# Mutations in a minibinder against an (S)-ureidoglycine aminohydrolase cupin domain-containing protein

The target is an (S)-ureidoglycine aminohydrolase cupin domain-containing protein.

Target sequence: MLEVKTVDKPDERRDFPRGHLEALHLTGLDFAVGTFEPGWRWSESVGPIAGTASCMVHHNGYVVQGRMHLRMDDGGEGEVGPGDVFVCPPGHDAWVVGDEQVVLYDFAGTMANEYAKS

Starting binder sequence: QLSPMEFLFHWMDVGLAESLAELDAAMARYRARARAKGGDSPAYRREMERQERRIRRKLEAKAAQ

In silico complex, binder last:
């Protein structure tokens, strides 16, 4: 079945310090837009909400704007910016680089069962 | 079945609850949604239970101050 939704009309929104997530719920595809302000760091903003030291969510992402640094618990690091497609496994921290807001898309639908195991 | 984003948003509601009444309401919404979607995975259930216990202890400690 064809479904069309737009990022301007999210189905749900959740706020955290210096950012927010907006979800679009489609059949068989979970999609979110993440918006993160300068100074945002997962371990400082979302960590207290989660009660964990690192993020345990698997992200399949595309960066629309801004730059974000990713640090894996195992020591791997990388930085993503506009136009980059990335896969970030469970066990990471992340933070906005510089003074520009980060906007990214997260495509979770086809990997839903992997997240359920974490 | 409950999707990862549905789980995440309910999980955040529980994590952000500022009173026992809010916590109970968030948990009731999660359970109702999971039932409507044909259930939650064992992993989601375990993690939501961990989150609920953590927040409940925090709120009970705050109320005892």
């Amino acid at each position: 079945m064809l479904e069309v939704k737009t990022v301007d009309k999210p189905d749900e929104r959740r706020d955290f310090p210096r950012g927010h997530l907006e979800a679009l719920h489609l059949t068989g595809l979970d999609f979110a837009v993440g918006t993160f302000e300068p100074g945002w760091r997962w371990s400082e903003s979302v960590g207290p909400i989660a009660g964990t030291a690192s993020c345990m969510v698997h992200h399949n992402g595309y960066v629309v704007q801004g730059r974000m640094h990713l640090r894996m618990d195992d020591g791997g690091e990388g930085e993503v910016g506009p136009g980059d497609v990335f896969v970030c496994p469970p066990g990471h921290d992340a933070w906005v680089v510089g003074d520009e807001q980060v906007v990214l898309y997260d495509f979770a639908g086809t990997m839903a069962n992997e997240y359920a195991k974490s | 079945q409950l999707s990862p984003m549905e789980f995440l948003f309910h999980w955040m509601d529980v994590g952000l609850a500022e009173s026992l009444a809010e916590l109970d309401a968030a948990m009731a919404r999660y359970r109702a949604r999971a039932r409507a979607k044909g259930g939650d995975s064992p992993a989601y259930r375990r993690e939501m239970e961990r989150q609920e216990r953590r927040i409940r202890r925090k709120l009970e400690a705050k109320a005892a101050q």

Every structure and every effect on binding described here comes from computation rather than experiment.

## Step 1: F9R+S41Y

With F9R+S41Y, predicted affinity is far lower than for the starting design, which remains the running best. Binder Phe9, in helix 1, lies against target Glu12, Arg13, Arg14, Leu21 and Ala23, while the binder's loop residue Ser41 has no consistent partner. The variant cannot be placed reliably on the target. Arginine probably suits neither the nonpolar residues nor the positive charges of this patch, although S41Y may contribute.

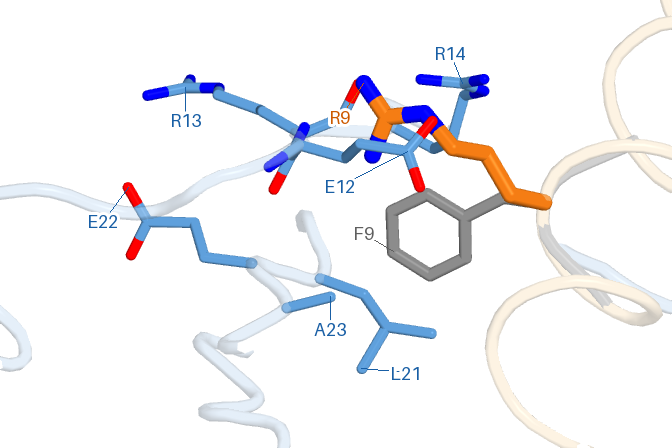
F9R overlaid on the earlier pose, with the old side chain in gray, the new one in orange and target residues, including Arg14, Leu21 and Ala23, in blue. Throughout, dashed lines are the polar contacts of just the one model drawn; the text goes by what most predictions agree on, which may be fewer bonds.

## Step 2: R50S

R50S is predicted to impair binding severely. Arg50, in binder helix 3, hydrogen-bonds to the backbone of target Ala50. No dependable binding arrangement emerges with serine, which can also donate a hydrogen bond but is probably too short to span the gap.

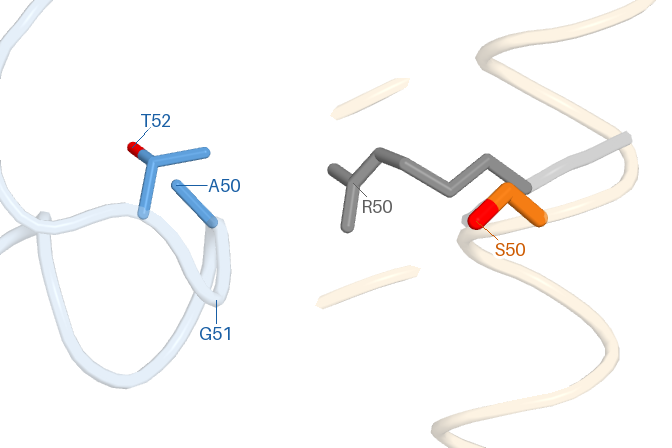
R50S beside target Ala50, Gly51 and Thr52.

## Step 3: L8H+F9G

L8H+F9G is a much poorer predicted binder. In helix 1, binder Leu8 only grazes target Leu21, next to the patch that Phe9 covers. The new contacts are uncertain. Glycine removes the ring and tends to destabilize helices, while histidine adds polarity beside a nonpolar residue, so either mutation could be responsible.

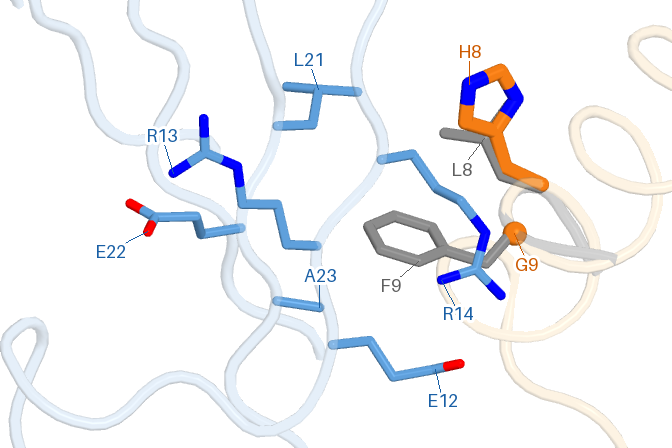
L8H+F9G overlaid on the earlier pose, near target Arg14, Leu21 and Ala23.

## Step 4: F9Y+Y44F

Predicted affinity decreases sharply with F9Y+Y44F. Binder position 9 keeps its ring and gains a hydroxyl, while Tyr44 in helix 3, which has no persistent target contact here, loses one. The model settles on no clear complex. Burying a hydroxyl near target Leu21 and Ala23 could be costly, but the two effects cannot be separated.

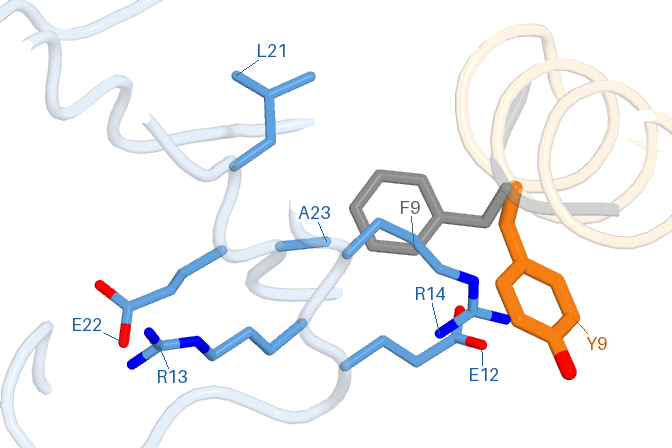
F9Y superimposed on the earlier pose, with target Glu12, Arg14, Leu21 and Ala23.

## Step 5: F9K+R54K

Predicted binding is much weaker with F9K+R54K. Arg54, in binder helix 3, hydrogen-bonds to the backbone of target Pro48 and Ile49 and rests against Gly51. Lysine keeps that charge but lacks arginine's broad hydrogen-bonding group, and at binder position 9 it replaces a nonpolar ring with a charge. Both sites may suffer, though the variant's placement is too uncertain to tell.

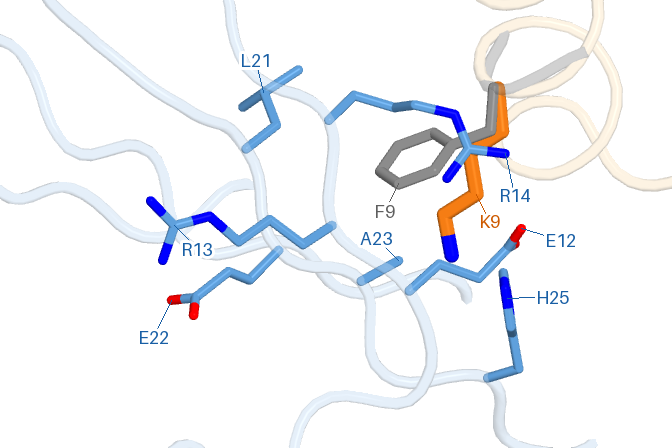
F9K overlaid on the earlier pose, near target Arg14, Leu21, Ala23 and His25.

## Step 6: M12Q

M12Q lowers predicted affinity, though less than the preceding mutations do. Met12, in binder helix 1, sits against target Arg14 and Phe16. Glutamine's contacts cannot be assigned with confidence. It is similar in length, so its polar amide may simply be a poorer match for this surface.

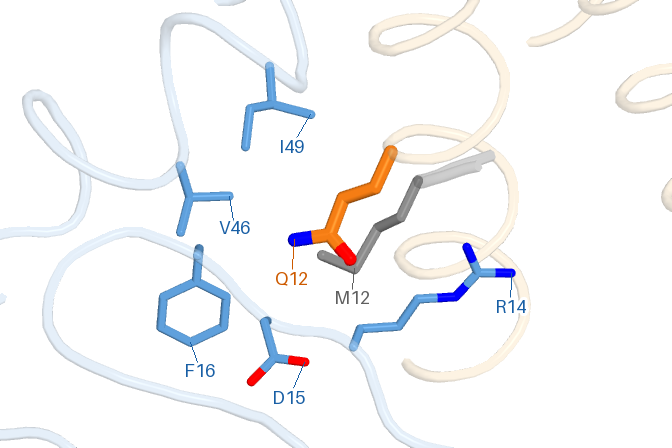
M12Q among target Arg14, Phe16, Val46 and Ile49.

## Step 7: Q51Y

Q51Y gives a far poorer predicted binder. Gln51, in binder helix 3, hydrogen-bonds to the backbone of target Ile49, whereas the tyrosine variant has no well-defined position. A bulky, rigid ring probably cannot put a hydrogen-bond donor where the amide does.

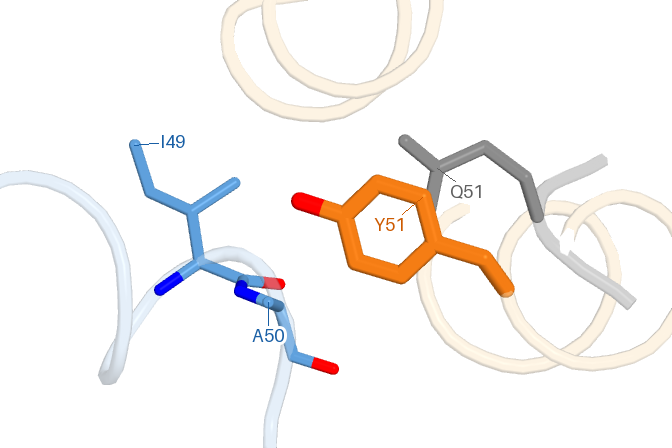
Q51Y next to target Ile49 and Ala50.

## Step 8: F9W+R54N

Together, F9W+R54N are predicted to impair binding greatly, and no trustworthy complex results. Tryptophan may be too large for the site of binder Phe9, and asparagine is probably too short to reach the backbone of target Pro48 and Ile49. Neither explanation is tested separately.

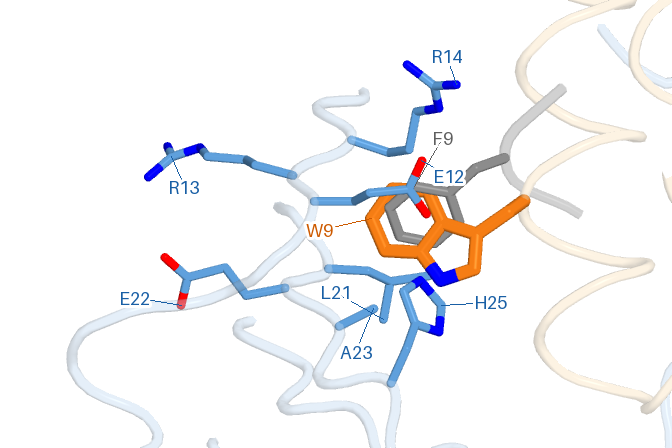
F9W with target Glu12, Arg14, Leu21, Ala23 and His25.

## Step 9: F9R+R50S

For F9R+R50S, predicted affinity is far lower, so the starting design is still the running best. The binder gives up both the ring against target Leu21 and the arginine that reaches target Ala50, and its new contacts are unresolved. Because R50S alone causes a large loss, this step says little about F9R.

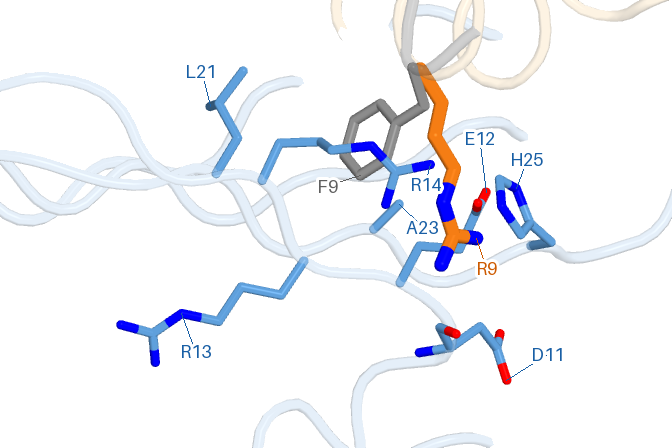
F9R superimposed on the earlier pose, near target Asp11, Glu12, Arg14 and Leu21.

## Step 10: S3N

Predicted affinity increases with S3N, which is carried forward in the running best. Binder Ser3, in the loop before helix 1, touches target Asp30 and hydrogen-bonds to it. Asparagine keeps a hydrogen bond to Asp30 but leans on target Ala108 instead.

Nearby, binder Pro4 gains contact with target His58, and binder Met5 with target Phe31 and Asp106. The backbone hydrogen bond between Met5 and target Asp30 is lost, as is the contact of binder Phe9 with target Arg13. The longer side chain may let this end of the helix settle more snugly.

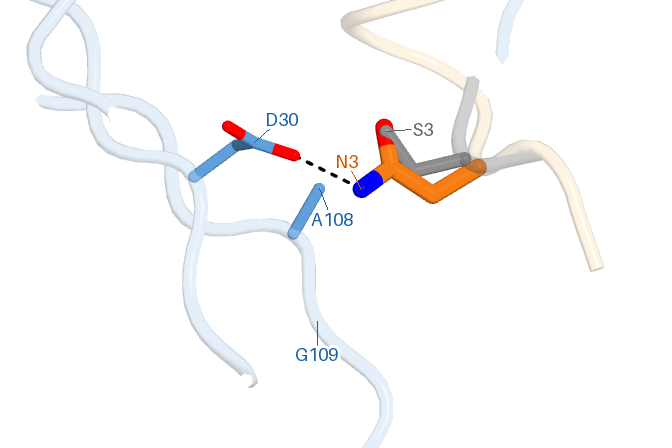
S3N, with the old binder overlaid on the new pose, beside target Asp30, Ala108 and Gly109.

## Step 11: D40V

Adding D40V is predicted to improve binding, making S3N+D40V the running best. Neither aspartate nor valine at this binder loop position makes a lasting target contact, and binder Glu47 loses its contact with target Met56. The contacts do not explain the gain.

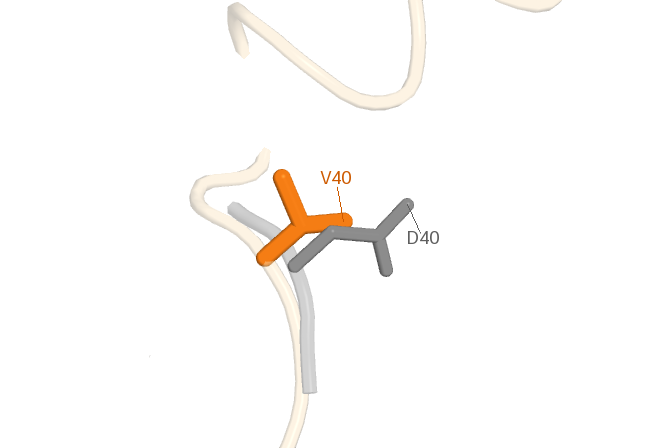
D40V, with no target residue close enough to be drawn.

## Step 12: W11L

W11L makes predicted binding much weaker. In the running best, Trp11 of helix 1 spreads across target Trp42, Ala50, Met56 and Val57, of which leucine reaches only Ala50. Binder Met5 also loses touch with target Asp30, Phe31 and Phe107. New contacts, including a salt bridge from binder Lys37 to target Asp30, apparently cannot make up for the broad indole surface.

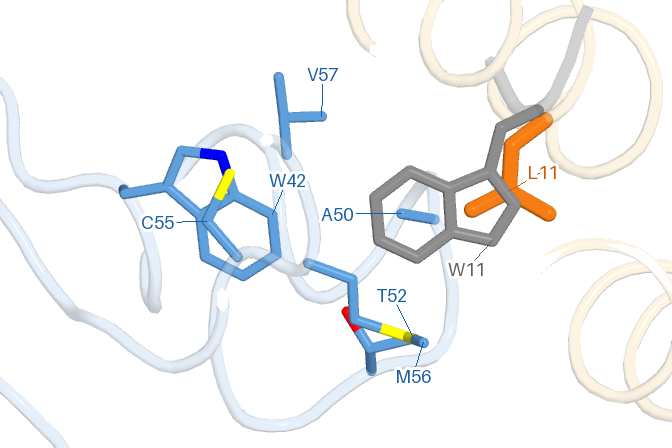
W11L among target Trp42, Ala50, Met56 and Val57.

## Step 13: R54K

R54K on its own decreases predicted affinity steeply. Binder Arg54 still bonds to the backbone of target Pro48 and Ile49 in the running best, but the lysine variant finds no convincing fit. Since both residues are positive, the shape and hydrogen bonding of the guanidinium group probably matter more than charge alone.

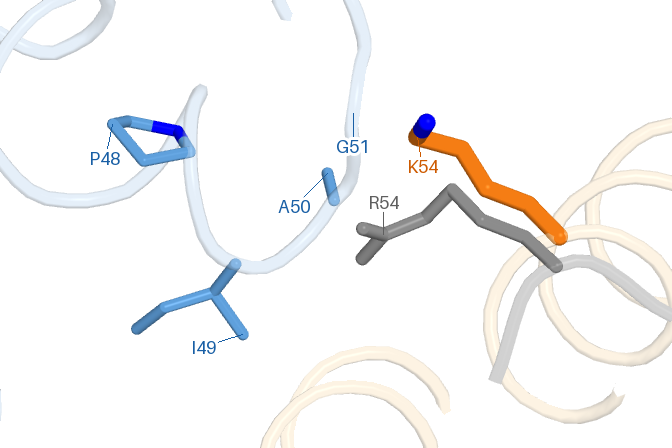
R54K beside target Pro48, Ile49, Ala50 and Gly51.

## Step 14: W11Y

W11Y is a much poorer predicted binder than the running best, and its position on the target is uncertain. Tyrosine is aromatic, but like leucine it is smaller than tryptophan and may be unable to cover target Trp42, Ala50, Met56 and Val57 together.

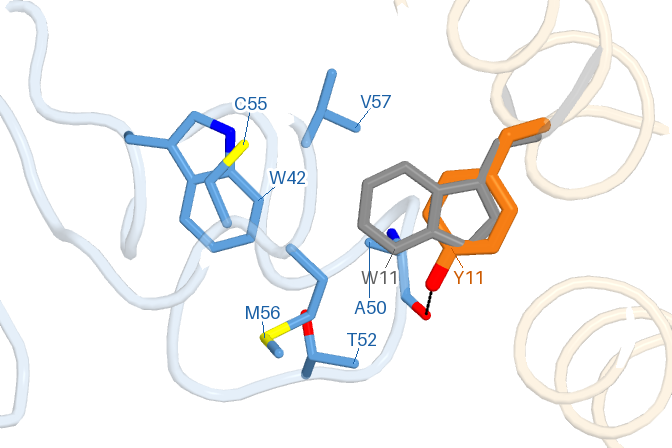
W11Y with target Trp42, Ala50, Cys55, Met56 and Val57.

## Step 15: M12I+A34V

Predicted binding is stronger with M12I+A34V, and both mutations join the running best. Binder Met12 by now touches target Arg14 and Ile49. Isoleucine keeps only the Arg14 contact, while neighboring binder Asp13 gains close contact with that arginine. Binder position 34, in helix 2, has no regular target partner before or after. Unlike glutamine, isoleucine keeps position 12 nonpolar and may help the helix sit against target Arg14, but neither mutation can be credited alone.

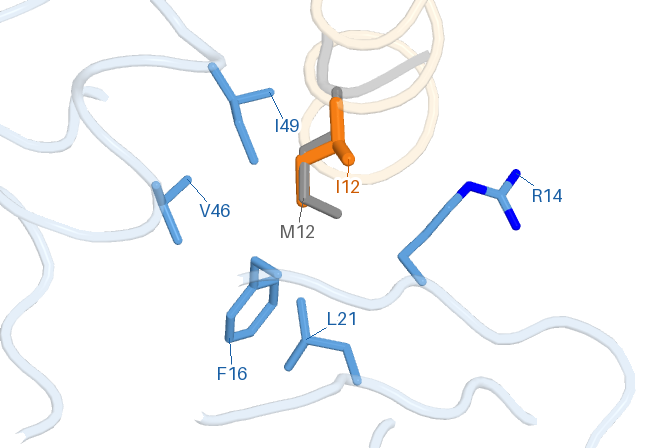
M12I among target Arg14, Phe16, Leu21 and Ile49.

## Step 16: I12P+R50Y

With I12P+R50Y, predicted affinity is far lower, and the complex is poorly defined. Proline probably distorts binder helix 1 where Ile12 meets target Arg14. Tyrosine is unlikely to reproduce the hydrogen bonds that binder Arg50 now makes to the backbone of target Ala50 and Gly51. Either could account for the loss.

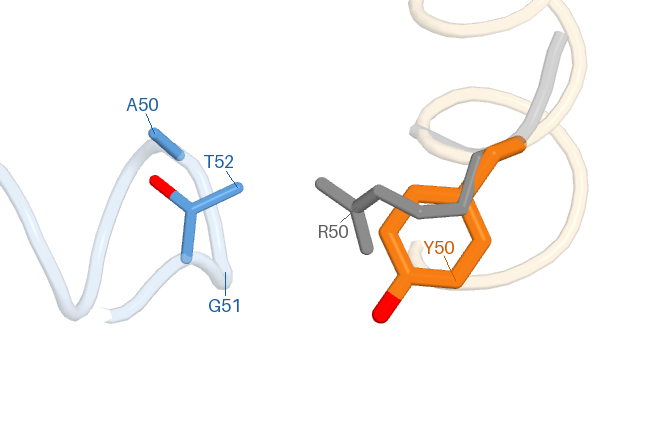
R50Y overlaid on the earlier pose, near target Ala50, Gly51 and Thr52.

## Step 17: R54Y

R54Y is predicted to impair binding severely. Tyrosine still rests on target Gly51, but the hydrogen bonds to the backbone of target Pro48 and Ile49 disappear, and binder Asp13 no longer presses against target Arg14. Together with R54K, this suggests that neither bulk nor charge replaces arginine's hydrogen bonding.

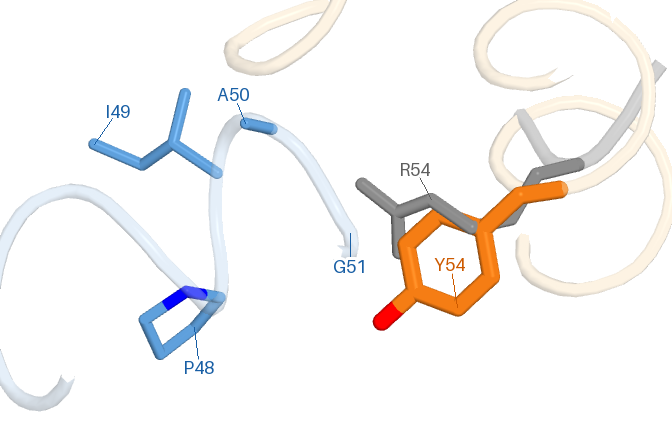
R54Y next to target Pro48, Ile49, Ala50 and Gly51.

## S3N+M12I+A34V+D40V

The overall best design carries S3N+M12I+A34V+D40V. Its predicted affinity is far higher than that of the starting design, and its interface is modelled with confidence.

Final binder sequence: QLNPMEFLFHWIDVGLAESLAELDAAMARYRARVRAKGGVSPAYRREMERQERRIRRKLEAKAAQ

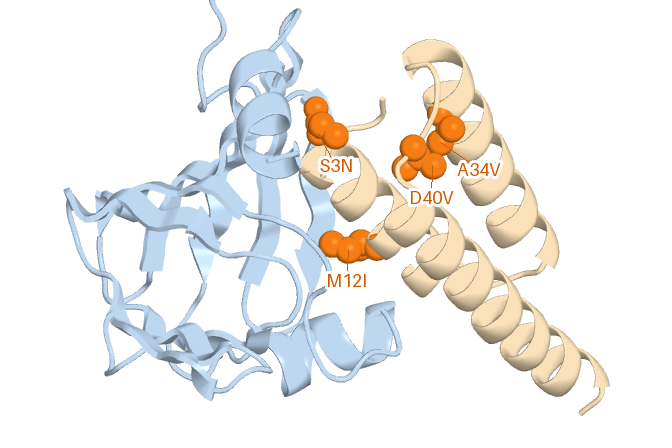
The final complex, with the target in pale blue, the binder in pale orange and the side chains that differ from the start as orange spheres.

## What this target wants from a binder

The predictions favor a largely nonpolar face on binder helix 1. Position 11 does best with tryptophan, covering target Trp42, Ala50 and Cys55 to Val57. Binder Met5 lies against the target strands around Phe31 and Phe107, and position 12 appears to suit a nonpolar side chain beside target Arg14, which forms a salt bridge with binder Asp13. Binder Phe9 is best retained against target Leu21 and Ala23, although it is never mutated alone.

On helix 3, they favor long hydrogen-bond donors: binder Arg50, Gln51 and Arg54 engage the target backbone from Pro48 to Gly51. At binder position 3, asparagine is preferred to serine beside target Asp30. Valine is favored at binder position 40 for no evident reason, and Val34 is supported only in combination with Ile12.

The predictions argue against shrinking Trp11, making position 12 polar, or exchanging the helix 3 donors for the short or aromatic side chains tried here. Even lysine is a poor substitute for Arg54.